Minibinder substitutions against a DUF7426 domain-containing protein

The binder covered one face of a helix near the C-terminal end of the target, a DUF7426 domain-containing protein from Micrococcales, together with a nearby loop. That surface combined leucines, glycines and a tyrosine with charged residues at its margins.

Target sequence: MSAADFSTWAVLPLVLTLGERTYTVAPPNVGDMGKLIACAVLGEVKLGLAEGPVPEDVQSVLDTIEPDEHPALGAAVYAEMVADDLHPTTIDRMAYYSVFYWAKGKDYADGLALLLWGREQAERAEAKQPAPKG

Starting minibinder, 63 residues: SNLTKYEEFQPNIKIAKKIVEKQGDKELAIEWAESQYDRRKDYPDVGEEGKRLLEEFKAEARQ

A model of the two together, with the target as the first chain:
Amino acid sequence: MSAADFSTWAVLPLVLTLGERTYTVAPPNVGDMGKLIACAVLGEVKLGLAEGPVPEDVQSVLDTIEPDEHPALGAAVYAEMVADDLHPTTIDRMAYYSVFYWAKGKDYADGLALLLWGREQAERAEAKQPAPKG
Amino acid sequence: SNLTKYEEFQPNIKIAKKIVEKQGDKELAIEWAESQYDRRKDYPDVGEEGKRLLEEFKAEARQ
């Protein structure tokens, strides 16, 4: 009887899809987790989901994040997005989604995406695909 | 310790409230809140208490 292979229970990568493109975000390491959780706290305060101000210990972590550092994507995925010539806003939205995904999971991140960008999605769907019944 | 299923559910109701507040889209917000309850309704810590939270939000959103 072999020892259990923990790969079946390990945290799975986040797969971000943009049309025919996919970006596979590795689960963040411990350091990146600390940084992205701080980003999630800041984001929740800015969105009115949590009362401010941001706690001092959280702000101290935020202050360690470099301008082009993306803890919730990782350097490899960010470089891939840049090499694919993605618009900076699109990269920022995927990074922001990933922050909440890693901090609180898929359902929460999907909910925040609806809060942030759900109106745009509905407007684009109406323009591209007039609503059939059902 | 670990979050209970109720503690996972509650933030999604906050999101639904913000959708109503920021976008005015009551139907989207209710649909979202219902989906998050439905995923968790069979957990003992959500069950009746989660249903109460959901119905309170729906009543508030609809006036």
């Amino acid at each position: 009887m072999s020892a259990a292979d923990f790969s079946t229970w390990a945290v799975l990568p986040l797969v971000l899809t943009l049309g025919e493109r996919t970006y596979t975000v590795a689960p963040p390491n411990v350091g990146d987790m600390g940084k992205l959780i701080a980003c999630a706290v800041l984001g929740e305060v800015k969105l009115g989901l949590a009362e401010g101000p941001v706690p001092e210990d959280v702000q101290s972590v935020l202050d360690t994040i470099e301008p082009d550092e993306h803890p919730a994507l990782g350097a490899a995925v960010y470089a891939e997005m840049v090499a694919d010539d993605l618009h900076p806003t699109t990269i920022d939205r995927m990074a922001y989604y990933s922050v909440f995904y890693w901090a609180k999971g898929k359902d929460y991140a999907d909910g925040l995406a609806l809060l942030l960008w759900g109106r745009e999605q509905a407007e684009r769907a109406e323009a591209k695909q007039p609503a059939p019944k059902g | 310790s670990n979050l209970t299923k109720y503690e996972e559910f509650q933030p999604n109701i906050k999101i639904a409230k913000k959708i109503v507040e920021k976008q005015g889209d009551k139907e989207l917000a209710i649909e979202w809140a219902e989906s998050q309850y439905d995923r968790r309704k069979d957990y003992p810590d959500v069950g009746e208490e989660g249903k109460r939270l959901l119905e309170e939000f729906k009543a508030e959103a609809r006036q």

All structures and binding outcomes here were predicted by computation, and none was measured. Each mutant was made from the best design up to that point, called the parent, and compared with it. Substitutions were always in the binder and were carried forward only when a mutant became the parent.

With Gln23→Phe, the modeled complex seemed far more loosely bound. Gln23, in the binder's first helix, had hydrogen-bonded to the backbone of target Leu114 and Leu115. The mutant could not be placed reliably on the target, perhaps because a phenyl ring has no donor to offer those backbone groups.

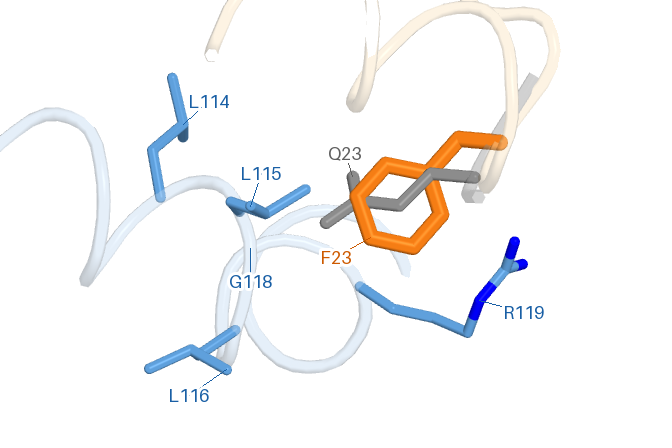
Gln23→Phe near target Leu114, Leu115, Leu116, Gly118 and Arg119, with the old side chain gray, the new one orange and target residues blue. Dashes in these pictures mark polar contacts in a single prediction; a bond that most other predictions lack is treated as absent in the text.

The predicted outcome of Arg39→Pro for engagement of the target was a large loss. Arg39, in the second helix, had rested against target Asp107 and formed a salt bridge with it. No dependable binding mode emerged for the mutant. Proline lacks the backbone NH that a helix needs, so the damage may have come from distorting the binder itself.

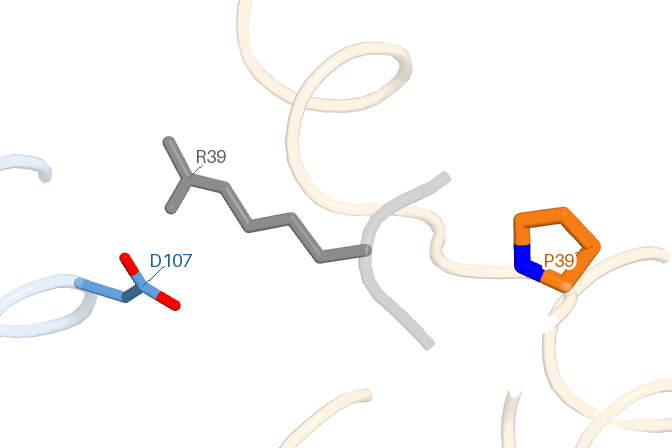
Arg39→Pro beside target Asp107, with the mutant laid onto the parent's pose.

The Ile15→Ala mutant showed greatly reduced predicted binding. From the first helix, Ile15 had nestled among target Leu49, Tyr108, Gly111 and Leu112, spanning loop and helix. Alanine was probably too small to fill that hydrophobic space, and the binder's position became uncertain.

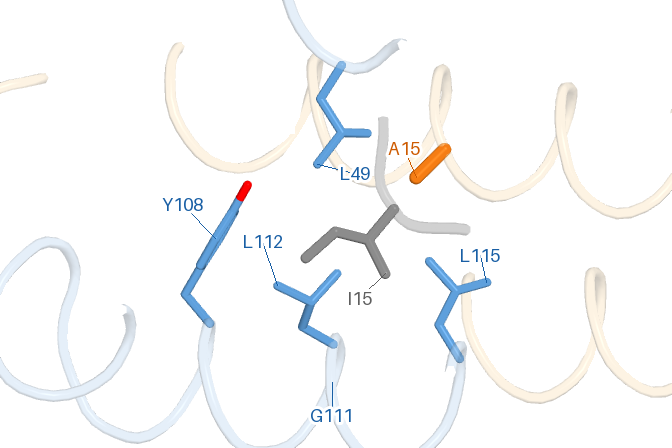
Ile15→Ala among target Leu49, Tyr108, Gly111, Leu112 and Leu115.

When Pro11→Glu/Trp32→Tyr was modeled, the complex was greatly stabilized, and this mutant became the parent. In the first helix, Glu11 kept proline's contact with target Tyr108 and added a salt bridge to target Lys104. In the second, Trp32 had lain across target Asp107, Asp110, Gly111 and Leu114; tyrosine stayed against Gly111 and Leu114 and hydrogen-bonded to the Asp107 backbone. Elsewhere, binder Ile19 reached target Leu114, binder Leu28 met target Gly118, and binder Gln23 bonded to the backbone of target Arg119. The new polar pairings may have seated the binder better, but neither substitution could be credited alone.

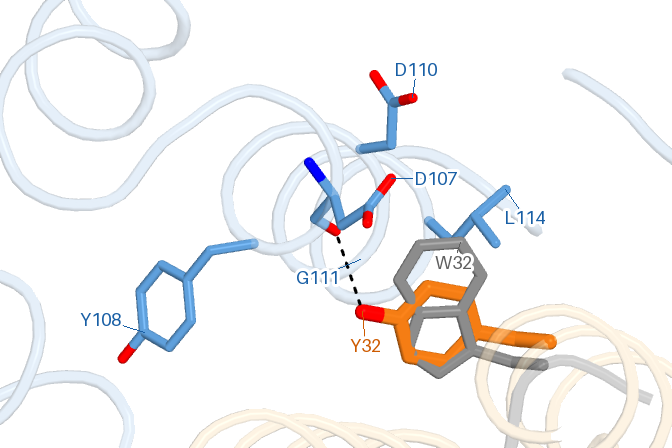
Trp32→Tyr with target Asp107, Tyr108, Asp110, Gly111 and Leu114.

Glu11→Tyr/Lys18→Gln appeared to impair predicted binding severely. Glu11 had paired with target Lys104, while Lys18, also in the first helix, had touched target Gly48, Leu49 and Leu115 and hydrogen-bonded to the Gly48 backbone. The mutant had no trustworthy placement. Losing the salt bridge, shortening the reach to the loop, or both could have been responsible.

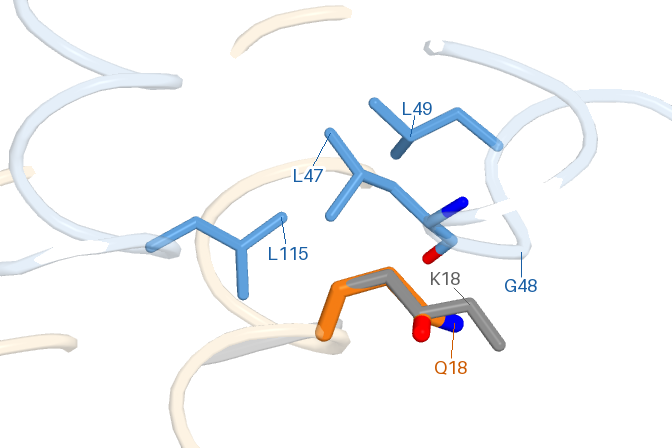
Lys18→Gln with target Leu47, Gly48, Leu49 and Leu115.

With Glu11→Phe/Gln23→Ala, the computed complex seemed much more loosely bound, and its arrangement was unresolved. Phenylalanine could not replace the charge facing target Lys104, nor could alanine make glutamine's hydrogen bonds to the backbone of target Leu114, Leu115 and Arg119. Polar anchors at both ends of the site were presumably lost together.

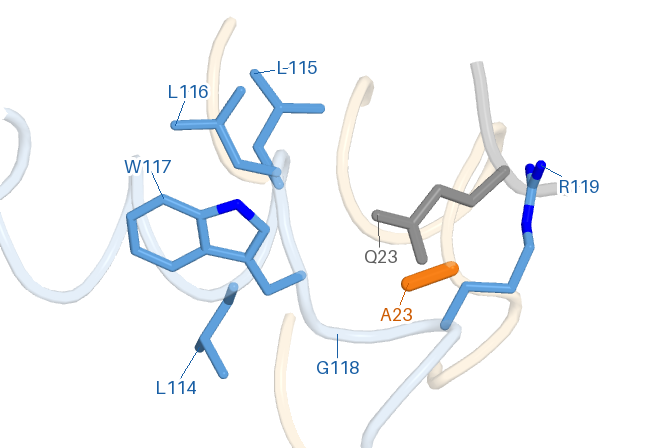
Gln23→Ala beside the target stretch from Leu114 to Arg119.

For Lys22→Glu/Tyr32→Ile, the predicted outcome was a large loss of engagement. Lys22, in the first helix, had leaned on target Leu115, and Tyr32 had covered target Gly111 and Leu114 while bonding to the Asp107 backbone. No clear docking arrangement remained. The charge reversal and the removal of the phenol ring were both plausible causes.

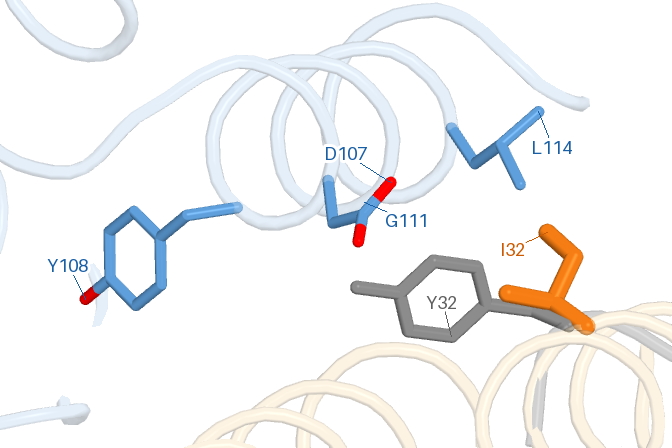
Tyr32→Ile laid onto the parent's pose, with target Asp107, Tyr108, Gly111 and Leu114.

The Gln23→Tyr mutant showed sharply reduced binding in the prediction and could not be positioned with confidence. Glutamine had bonded to the backbone of target Leu114, Leu115 and Arg119, where the helix ended. Tyrosine fared like phenylalanine despite its hydroxyl, suggesting that a rigid ring fitted this spot poorly even when it carried a donor.

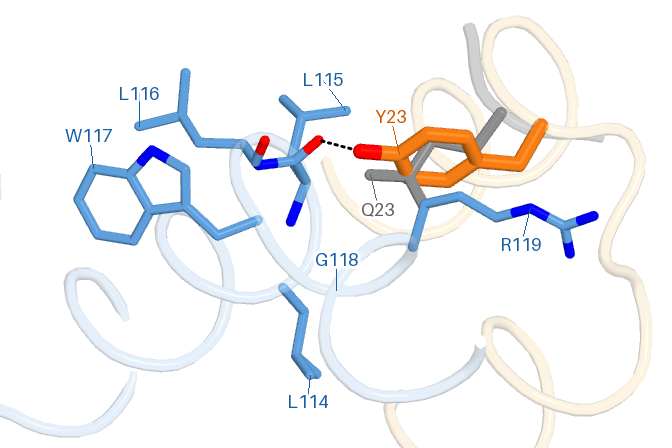
Gln23→Tyr beside target residues Leu114 through Arg119.

When Ile15→Val/Lys18→Tyr was modeled, the complex was strongly destabilized, leaving no reliable contacts to inspect. Valine shortened the side chain that had sat among target Leu49, Tyr108, Gly111 and Leu112, and tyrosine replaced the flexible lysine along target Gly48, Leu49 and Leu115. Together they may have spoiled the fit around Leu49, though their shares could not be separated.

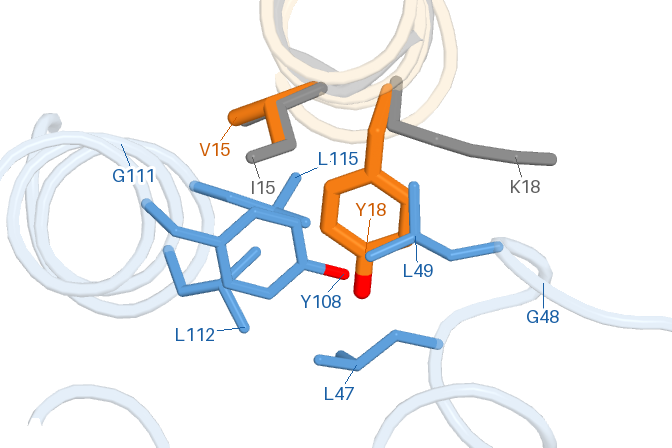
Ile15→Val/Lys18→Tyr laid onto the parent's pose, with target residues including Gly48, Leu49, Tyr108, Leu112 and Leu115.

Tyr32→Asn/Gln36→His was predicted to impair binding greatly. Both second-helix residues had contacted target Asp107, and the mutant found no convincing position. Asparagine was probably too short to reproduce tyrosine's backbone bond and its cover of target Gly111 and Leu114, although the histidine may also have contributed.

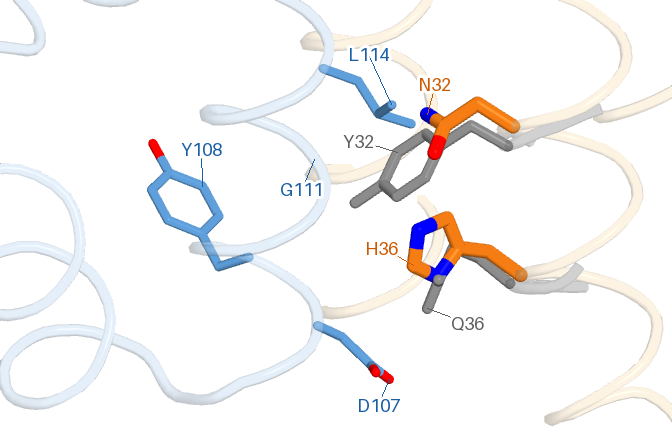
Tyr32→Asn/Gln36→His with target Asp107, Tyr108, Gly111 and Leu114.

With Leu28→Phe, the predicted complex seemed far more loosely bound. Leu28, in the second helix, had fitted against target Leu114 and Gly118, whereas the mutant's placement was doubtful. Both side chains are hydrophobic, so the size or flat shape of the ring was the likelier problem.

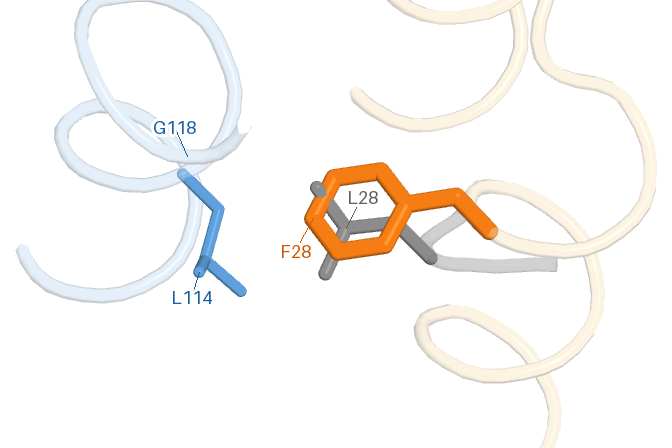
Leu28→Phe next to target Leu114 and Gly118.

The outcome of Asn12→Leu for modeled engagement was an improvement, and this mutant became the parent. Asn12, in the first helix, had only grazed target Asp107. Leucine settled against both Asp107 and Tyr108 of the target, probably extending the nonpolar contact already made by binder Ile15.

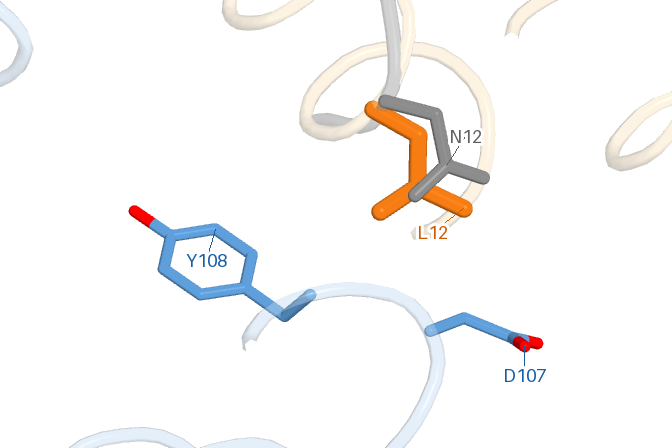
Asn12→Leu next to target Asp107 and Tyr108.

The Ile19→Leu mutant showed reduced predicted binding. Either side chain lay against target Leu114 and Leu115 from the first helix, so the contacts did not explain the loss. Isoleucine's branching may simply have matched the surface better.

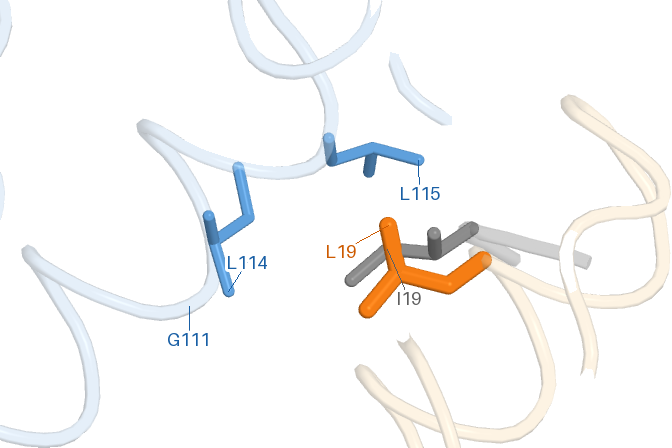
Ile19→Leu with target Gly111, Leu114 and Leu115.

When Gln36→Ala was modeled, the complex was essentially unaffected, and the parent was kept. Glutamine had touched target Asp107, while alanine made no lasting contact. That interaction seemed dispensable, which pointed toward position 32 in the earlier Tyr32→Asn/Gln36→His loss without ruling out harm from histidine.

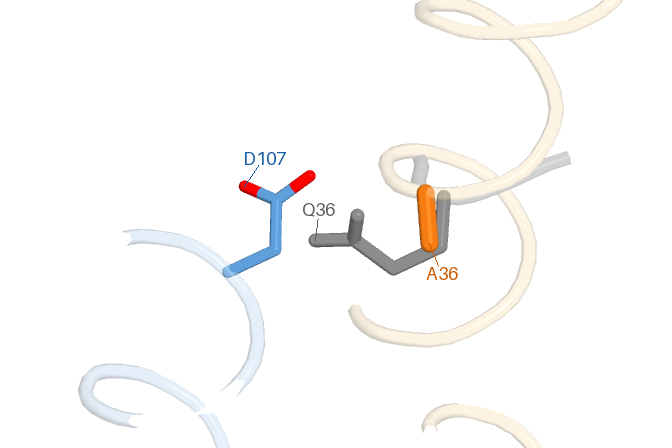
Gln36→Ala beside target Asp107.

Arg39→Ala appeared to have no appreciable effect on predicted binding and was not carried forward. The salt bridge to target Asp107 disappeared with nothing in its place. It apparently contributed little, supporting the idea that proline at this position had acted by disturbing the helix.

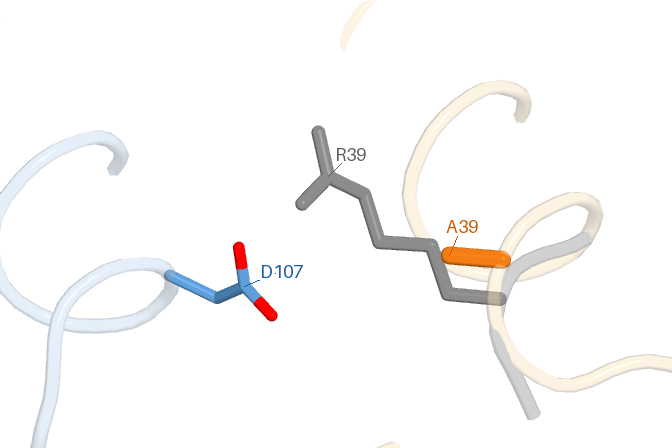
Arg39→Ala beside target Asp107.

With Lys5→Arg, the modeled complex seemed about as tightly bound as before, and the parent stayed. Neither residue, early in the first helix, kept up any contact with the target, so this exchange of positive side chains probably had little to act on.

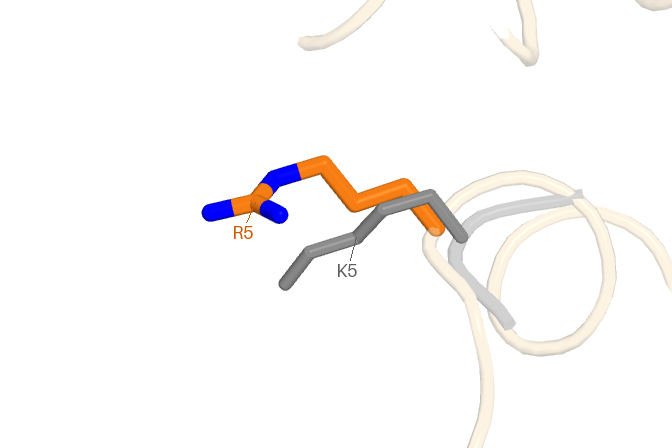
Lys5→Arg, with no target residue close enough to be drawn.

The computed outcome of Lys18→Tyr alone was a loss of engagement. Tyrosine retained lysine's contacts with target Gly48, Leu49 and Leu115 and added a hydrogen bond to the Gly48 backbone. However, binder Ile15 lost touch with target Leu49, and binder Arg39 came near the like charge of target Lys106. These indirect costs may have outweighed the new bond.

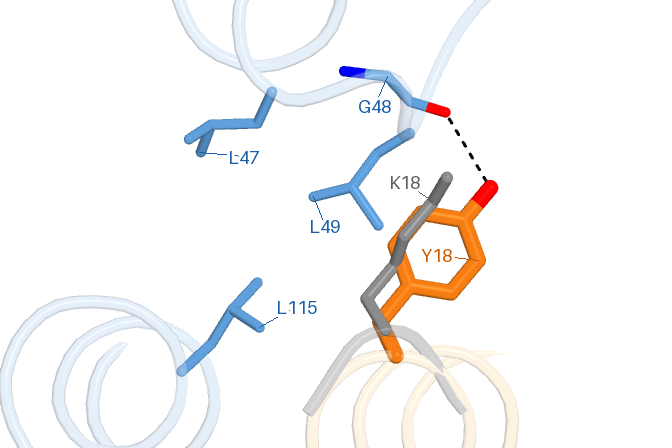
Lys18→Tyr with target Leu47, Gly48, Leu49 and Leu115.

The Gln23→Arg mutant showed improved predicted binding and became the parent. Glutamine had hydrogen-bonded to the backbone of target Leu115 and Arg119. Arginine kept only the Leu115 bond but also lay against that residue, and Glu31 in the binder's second helix gained a salt bridge to target Arg119. Unlike the aromatic rings, a long, flexible donor seemed able to combine backbone bonding with packing here.

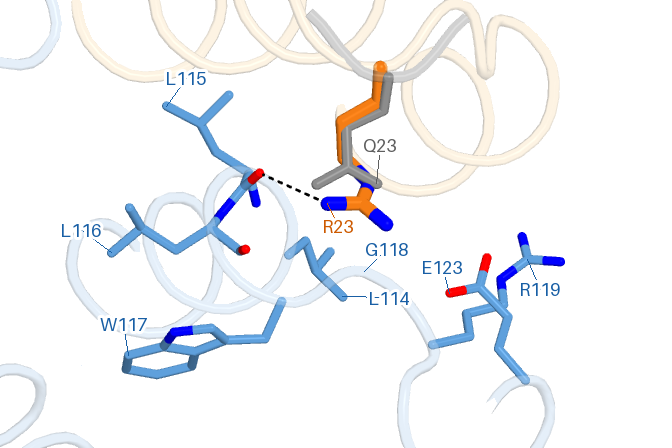
Gln23→Arg with target Leu114 through Arg119 and Glu123.

When Lys18→Tyr was modeled on the parent carrying Arg23, the complex was destabilized. Tyrosine reproduced lysine's bond to the target Gly48 backbone and its contacts with target Gly48, Leu49 and Leu115, but binder Ile15 again parted from Leu49. The repetition suggested that the ring disturbed its neighbor's packing against the loop.

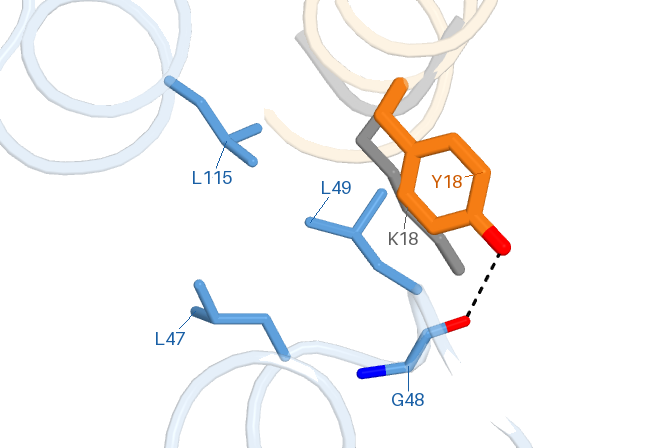
Lys18→Tyr beside target Leu47, Gly48, Leu49 and Leu115.

The best design overall carried Pro11→Glu/Asn12→Leu/Gln23→Arg/Trp32→Tyr. It was predicted to bind far better than the starting design, with a confidently modeled interface.

Final sequence: SNLTKYEEFQELIKIAKKIVEKRGDKELAIEYAESQYDRRKDYPDVGEEGKRLLEEFKAEARQ

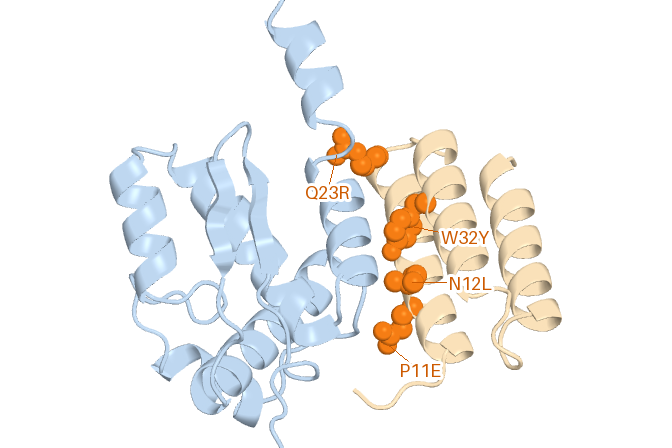
The whole final complex, with the target pale blue, the binder pale orange and the side chains that differ from the start as orange spheres.

The predictions favored a closely fitted hydrophobic center: binder Ile15 among target Leu49, Tyr108, Gly111 and Leu112, binder Leu12 against target Asp107 and Tyr108, and binder Ile19 and Leu28 around target Leu114. At its edges they preferred long, flexible hydrogen-bond donors, with lysine at binder position 18 along the target's Gly48 loop and arginine at 23 on target Leu115. Glutamate at 11, facing target Lys104, and tyrosine at 32, covering target Gly111 and bonding to the Asp107 backbone, were favored as a pair, though neither was ever changed alone.

The contacts of binder Gln36 and Arg39 with target Asp107 could each be given up at little predicted cost. The changes to avoid in the binder, according to the models, were shrinking Ile15, altering the branching of Ile19, placing aromatic rings at 18, 23 or 28, and putting proline into the second helix at 39.